Side-chain changes in a minibinder for a Bacteroidales ATP-binding protein

The starting design was a 69-residue minibinder that sat against an ATP-binding protein from Bacteroidales, with its first strand paired to a target strand and its first helix lying across the adjoining sheet. All structures and binding outcomes described here were computed, and none was tested by experiment.

Target sequence: MTLLQFRPVVGRLDEILDMLMHSREVTSHPSLSYALRLVSEEIIVNIINYAYPQETDGYLTLCLWDEGGEIVLEFIDGGVPFNPLAKADPDISLPPEQREIGGLGIFLVREMMDDVAYAYVNKENRLTIKKKYPQSEDEPV

Starting binder sequence: MKKFMVKVFQPDGDRAAAAFRAPSKEEALAILRQAARESPTDEETIARMKELFEELGLPFSDNLDDLNQ

Computed backbone of the complex, before any changes:
Amino acid sequence: MTLLQFRPVVGRLDEILDMLMHSREVTSHPSLSYALRLVSEEIIVNIINYAYPQETDGYLTLCLWDEGGEIVLEFIDGGVPFNPLAKADPDISLPPEQREIGGLGIFLVREMMDDVAYAYVNKENRLTIKKKYPQSEDEPV
Amino acid sequence: MKKFMVKVFQPDGDRAAAAFRAPSKEEALAILRQAARESPTDEETIARMKELFEELGLPFSDNLDDLNQ
């Protein structure tokens, strides 16, 4: 299991994503790399923008592991309780930028991931995403 | 015991990393948070984790390829 720990600052988004993409769990499954990067970018941007509204010292921890058939990534912050899954409403009135491919926020996360879950546990926001990867075919080797 | 790898940024933009073993993800996270609270920088967080793991008698290494069993 890989743990990545950061202070949630805007200027480090690309560095955080690069460190995540070079983690062993991702490099072992390169077919997932594009989806995981896009979804992680949306989630990390939300945490940076909303988890610490008073500009306090905060943290962002990513837990990354393989469950044998799927990659699991958990985003953990100690900020204010915020469930992005409950507030996503892209169908009421889409701004023009939300009609573009990529950057659709929570819609992108739900479309590209096989599971998405939120919990507030031990004073932390925990957002979990799962992406299945191709196992050996149903046809035996 | 499960193997964990932790990665953080250093002050100059380089990366610090370590491997360790802990009984669970929750125990690993608790130790990481304790080390981070006690450290002013991410680099010092890794050093503080090493001290805490030594106190607990848990495996810790500066080499990510260590502790594979």

Binder residues K3, M5 and K7 made backbone hydrogen bonds along target M1, L3 and Q5. Between them, binder F4 and V6 covered target L3, while binder F9 lay among target F6, R12, E15 and M19. From the binder helix, L29 and L32 rested on the sheet, and K25, E26 and R33 formed salt bridges with target E74, R126 and E124, respectively. Each mutant was compared with the reference, meaning the best design up to that point. Mutations always refer to the binder.

Here F9E kept predicted binding steady. The glutamate still lay against target F6, E15 and M19, but gave up R12 and brought a negative charge near E15. New contacts from binder V8 to target Q5 and binder R33 to target T61 may have compensated. F9 was retained.

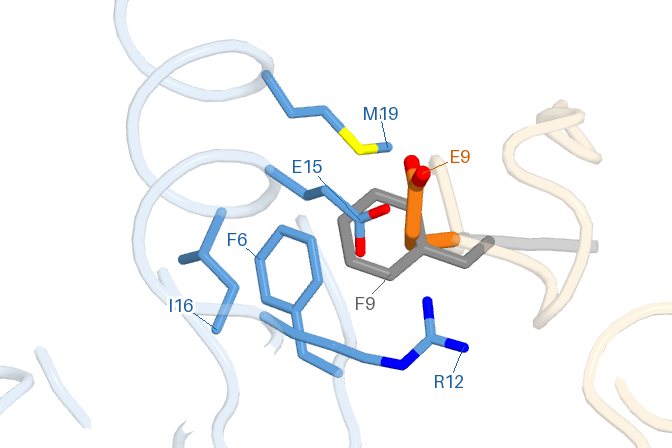
F9E near target F6, R12, E15 and M19, with the old side chain gray, the new one orange and target residues blue. Here and below, any dashes link polar atoms that lie close in one sampled model; the text follows the consensus of the predictions, so the two can differ.

With M5N, predicted binding improved over the reference. Both methionine and asparagine bonded to target M1 and L3 through the backbone, so the contacts did not explain why the smaller, polar residue did better on this strand. The mutant became the reference.

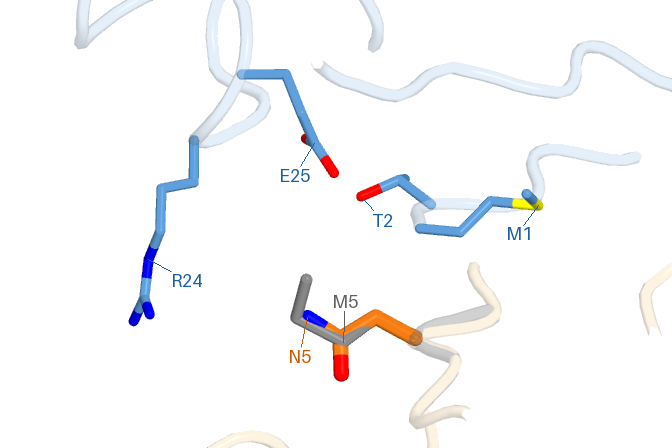
M5N near target M1, T2, R24 and E25.

In the G13W mutant, the binder's modelled hold on the target was far weaker. The glycine, in the second strand, had only grazed target R12, and with tryptophan the binder could not be placed reliably. The position may need a small residue or a backbone shape that glycine adopts easily. G13 stayed.

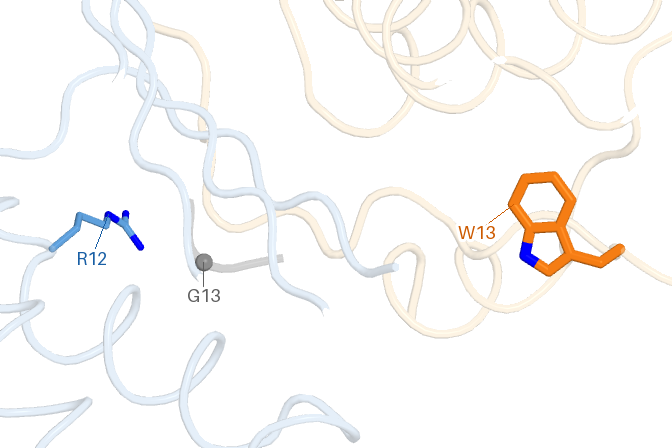
G13W laid onto the earlier design's pose, beside target R12.

Here K7Y/Q10G raised predicted binding. Tyrosine preserved the lysine's strand pairing and its contacts with target L4 and M19, and also reached T2. Target R12, which binder Q10 had scarcely met, now formed hydrogen bonds with the binder backbone at G10, G13 and D14 in place of P11. This comparison could not divide the credit, and both mutations were carried forward.

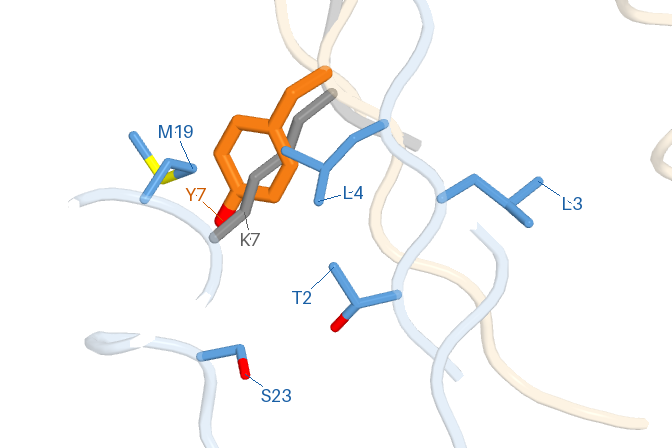
K7Y near target T2, L3, L4 and M19.

With L29M, computed binding deteriorated relative to the reference. Leucine in the helix had rested against target I76, and methionine touched both I76 and T61. The wider contact brought no benefit, perhaps because a flexible side chain costs more to hold in place. L29 was kept.

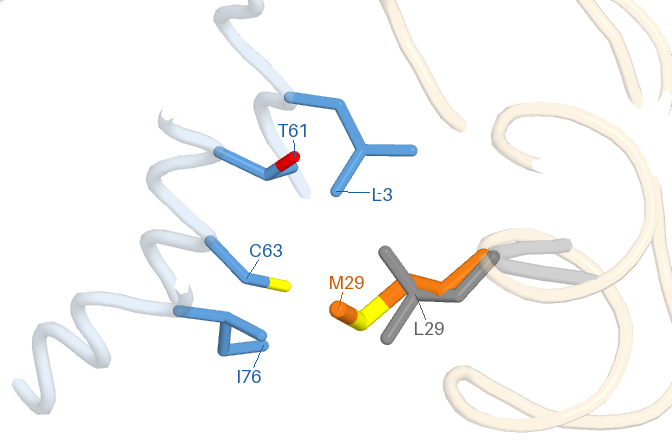
L29M near target L3, T61, C63 and I76.

In the K25R mutant, the predicted hold was essentially unchanged. Arginine maintained the salt bridge to target E74 and the packing against C63 and W65, while losing both the contact with M1 and the closeness to positively charged R126. Either long, basic side chain seemed to serve on this part of the helix, and lysine remained.

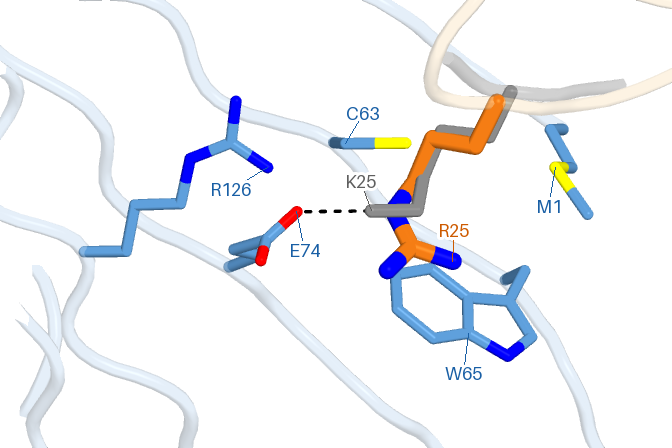
K25R near target M1, C63, W65, E74 and R126.

Here L32G sharply lowered predicted binding. The leucine had lain against target Q5, and without it no dependable pose emerged. Glycine removes that packing surface and tends to destabilize helices, either of which could account for the loss. The mutation was dropped.

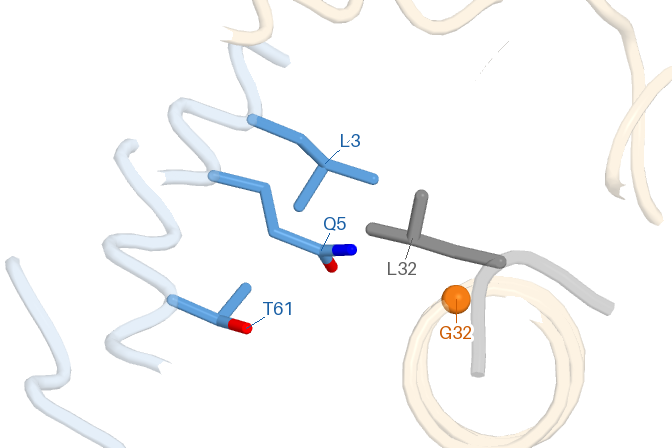
L32G near target L3, Q5 and T61.

With F4Y/L29I, modelled binding held steady. Tyrosine covered target M1 and L3 as phenylalanine had, while the helix contact at position 29 moved from target I76 to L3. Conserving an aromatic ring and a branched hydrophobic side chain apparently sufficed, but the reference did not change.

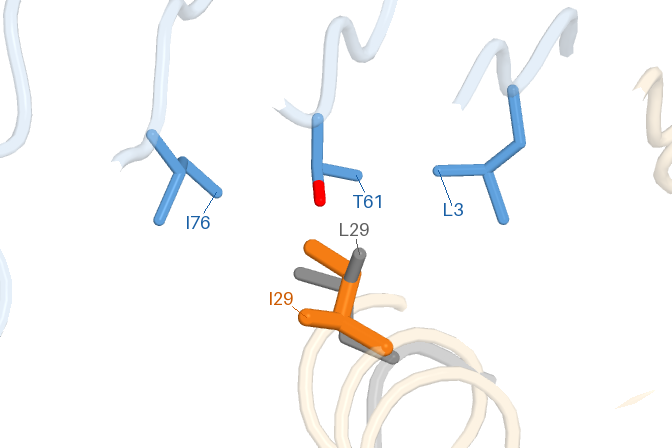
L29I near target L3, T61 and I76.

In the F4R/K25L mutant, the expected hold was far weaker, and the binder's placement became uncertain. One mutation put a charge where a ring had covered target M1 and L3, and the other removed the salt-bridge partner of target E74. Either could have been responsible, and neither was kept.

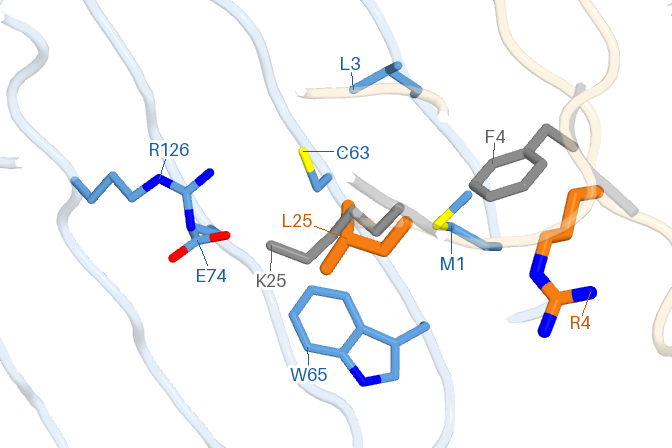
F4R/K25L near target M1, L3, C63, W65 and E74.

Here F4K alone greatly lowered predicted binding. Lysine found no lasting contact, and the binder shifted: its K3 and N5 lost their strand pairing, and its V8 paired with target M1 instead. This suggested that an aromatic ring over target M1 and L3 helped hold the strands in register. F4 stayed.

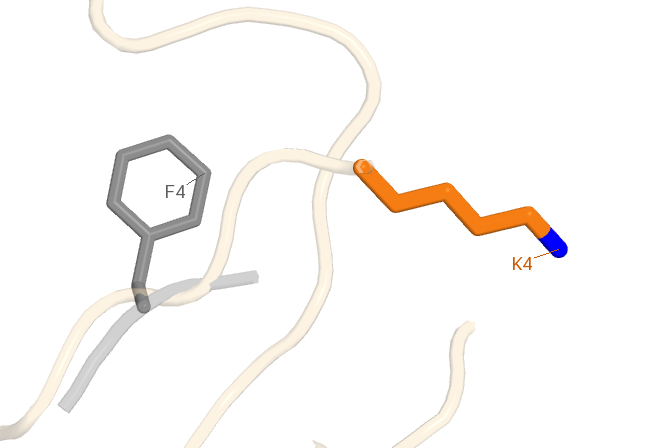
F4K, with the old binder laid onto the new pose.

With K3I, computed binding deteriorated severely. The backbone hydrogen bond to target M1 survived the change from a basic to a hydrophobic side chain, so the contacts offered no explanation. The mutant was set aside.

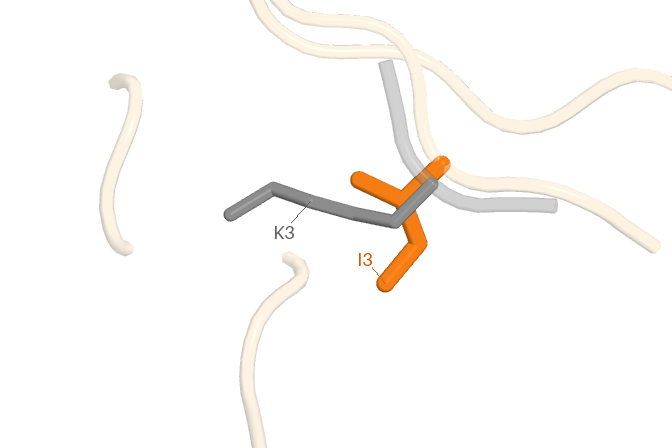
Close-up of K3I on the binder.

In the L32Y mutant, the modelled hold was much weaker. Where leucine had met only target Q5, tyrosine pressed against L3, Q5 and T61 and hydrogen-bonded to the latter two. However, binder F4 lost target L3, and binder G13 and D14 lost target R12. The larger ring probably made its local contacts at the expense of the overall fit, and L32 was retained.

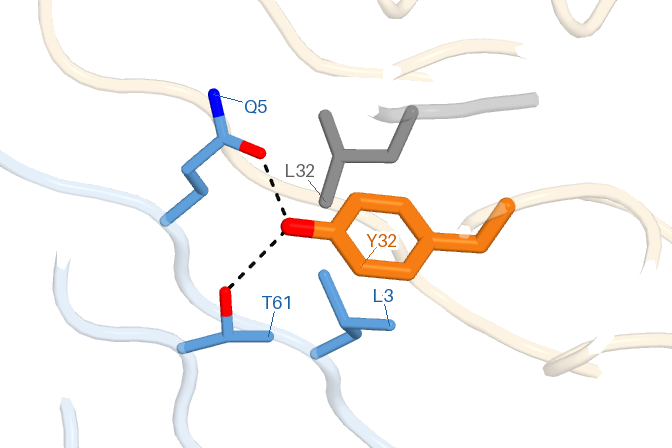
L32Y near target L3, Q5 and T61.

Here the reversion Y7K steeply lowered predicted binding. Lysine still met target L4 and M19 but no longer T2. The bonds from binder G13 and D14 to target R12 also disappeared, as did a salt bridge from binder R15 to target E15. Because binder G10 was still present, this comparison isolated the value of the tyrosine, which was kept.

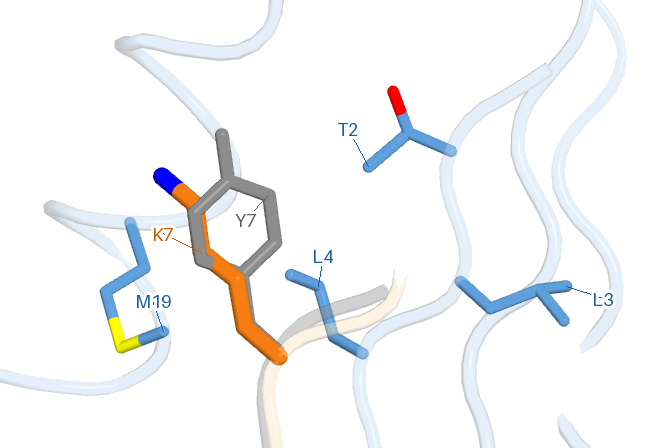
Y7K near target T2, L3, L4 and M19.

With E26Q/R33T, expected binding stayed level with the reference. The helix lost its salt bridges to target R126 and E124, but threonine hydrogen-bonded to E124 and lay against target Y59, which also gained a bond from binder R37. These replacements may have offset the losses. The pair was not adopted.

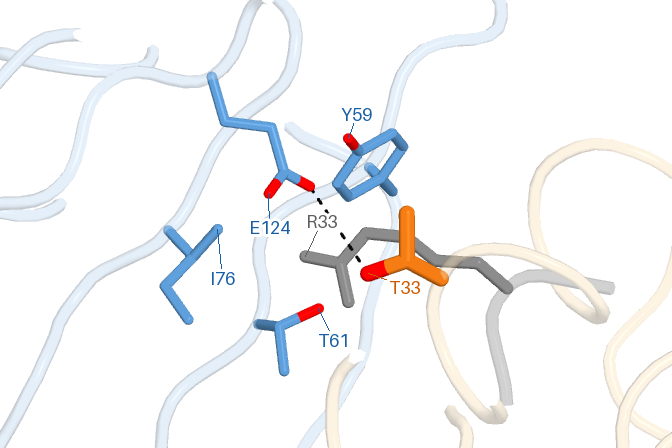
R33T near target Y59, T61, I76 and E124.

In the G10I/F20I mutant, the predicted hold was far weaker, with no trustworthy pose. Binder G10 had bonded to target R12 through its backbone, and binder F20, in the second strand, had only brushed target L3. The pair may have disturbed the binder's own fold, although the two effects could not be separated. Both mutations were discarded.

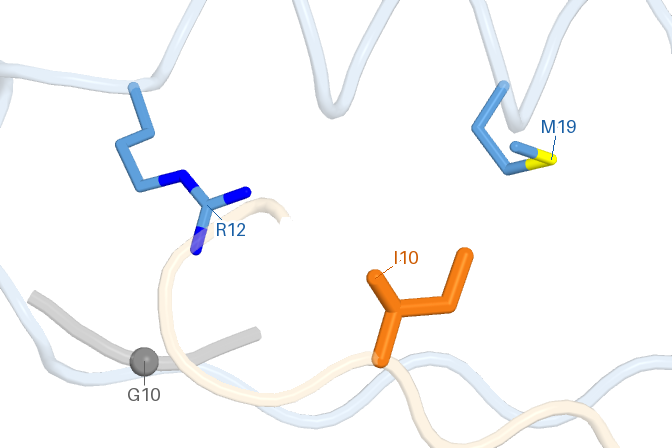
G10I laid onto the earlier design's pose, near target R12 and M19.

Here R15M raised predicted binding. The arginine, in the second strand, had formed a salt bridge with target E15 and leaned on M19, whereas methionine made only glancing contact with target R12 and M19. Binder K25 also lost target M1. These reduced contacts did not account for the gain, but the mutant became the reference.

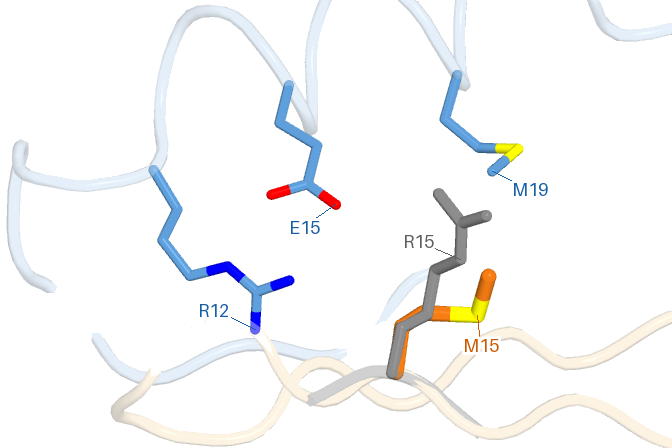
R15M near target R12, E15 and M19.

With K25R on this new background, computed binding held steady. Arginine preserved the contact with target C63 and the salt bridge to E74, added W65 and avoided the like charge of R126. The two basic residues again appeared interchangeable, and K25 stayed.

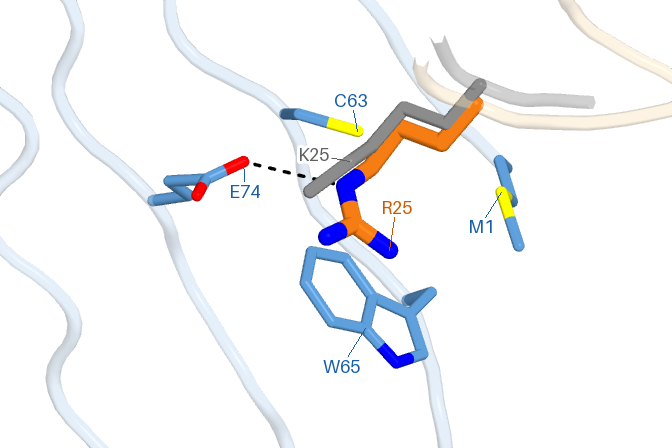
K25R near target M1, C63, W65 and E74.

In the K3R/G10Y mutant, the modelled hold was stronger. The two positions kept their backbone hydrogen bonds, to target M1 and R12 respectively, and D42 in the binder's second helix gained a salt bridge to target R7. Position 10 evidently did not require glycine. Neither mutation could be credited alone, and both entered the reference.

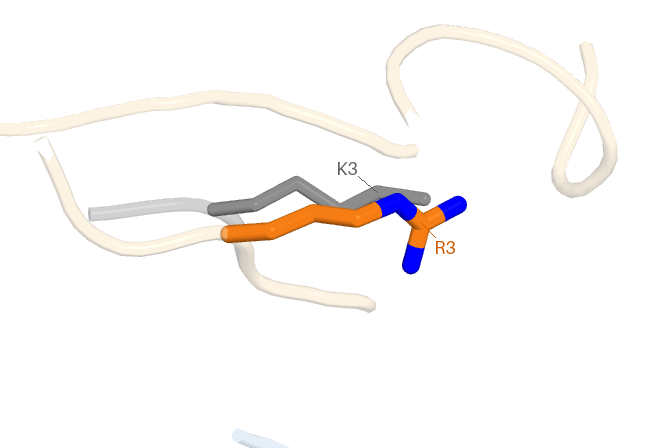
Close-up of K3R on the binder.

Here Y7K, made in the updated reference, lowered predicted binding. Lysine retained the strand pairing and target L4 but lost T2 and M19. Binder N5 picked up target T2, yet binder K2, D14 and F20 lost contacts with target M1, R12 and L3, respectively. The broad tyrosine ring seemed to seat the strand better in both backgrounds, and it was retained.

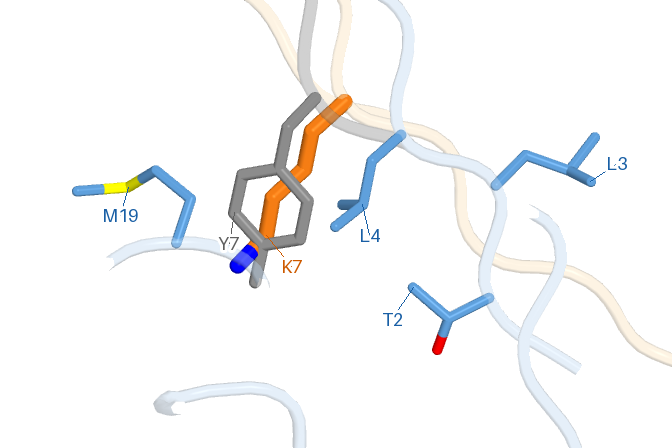
Y7K beside target T2, L3, L4 and M19.

The best design overall carried K3R/M5N/K7Y/Q10Y/R15M. Its predicted binding was far better than that of the starting design, and its interface was modelled with confidence.

Final binder sequence: MKRFNVYVFYPDGDMAAAAFRAPSKEEALAILRQAARESPTDEETIARMKELFEELGLPFSDNLDDLNQ

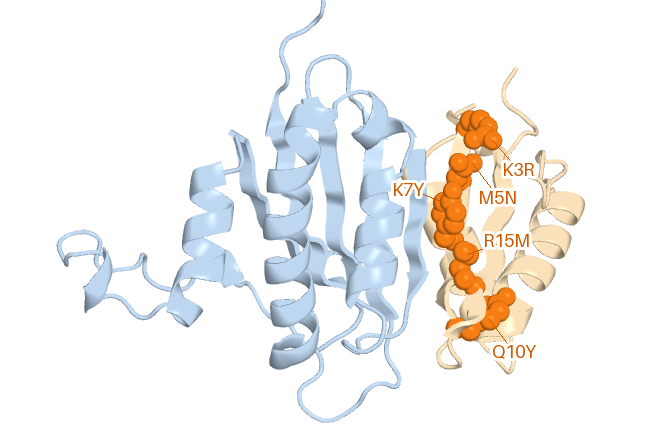
The final complex, with the target pale blue, the binder pale orange and the side chains that differ from the start as orange spheres.

Taken together, the predictions favored a binder strand paired with target M1, L3 and Q5 and supported by aromatic side chains: phenylalanine or tyrosine at position 4 over target M1 and L3, and tyrosine at 7 across target T2, L4 and M19. They also favored a basic residue at binder position 3, asparagine at 5 and methionine at 15, for reasons the contacts left unclear. The backbone at positions 10, 13 and 14 engaged target R12, with glycine or tyrosine accepted at 10 and glycine preferred at 13. Position 9 tolerated glutamate despite its extensive packing.

On the binder helix, the predictions favored leucine at 32, a branched hydrophobic residue over methionine at 29, and lysine or arginine at 25 facing target E74, while the salt bridges from 26 and 33 appeared replaceable. The changes most clearly to avoid were lysine at 4 or 7, isoleucine at 3, tryptophan at 13, glycine or tyrosine at 32, and the pairs F4R/K25L and G10I/F20I.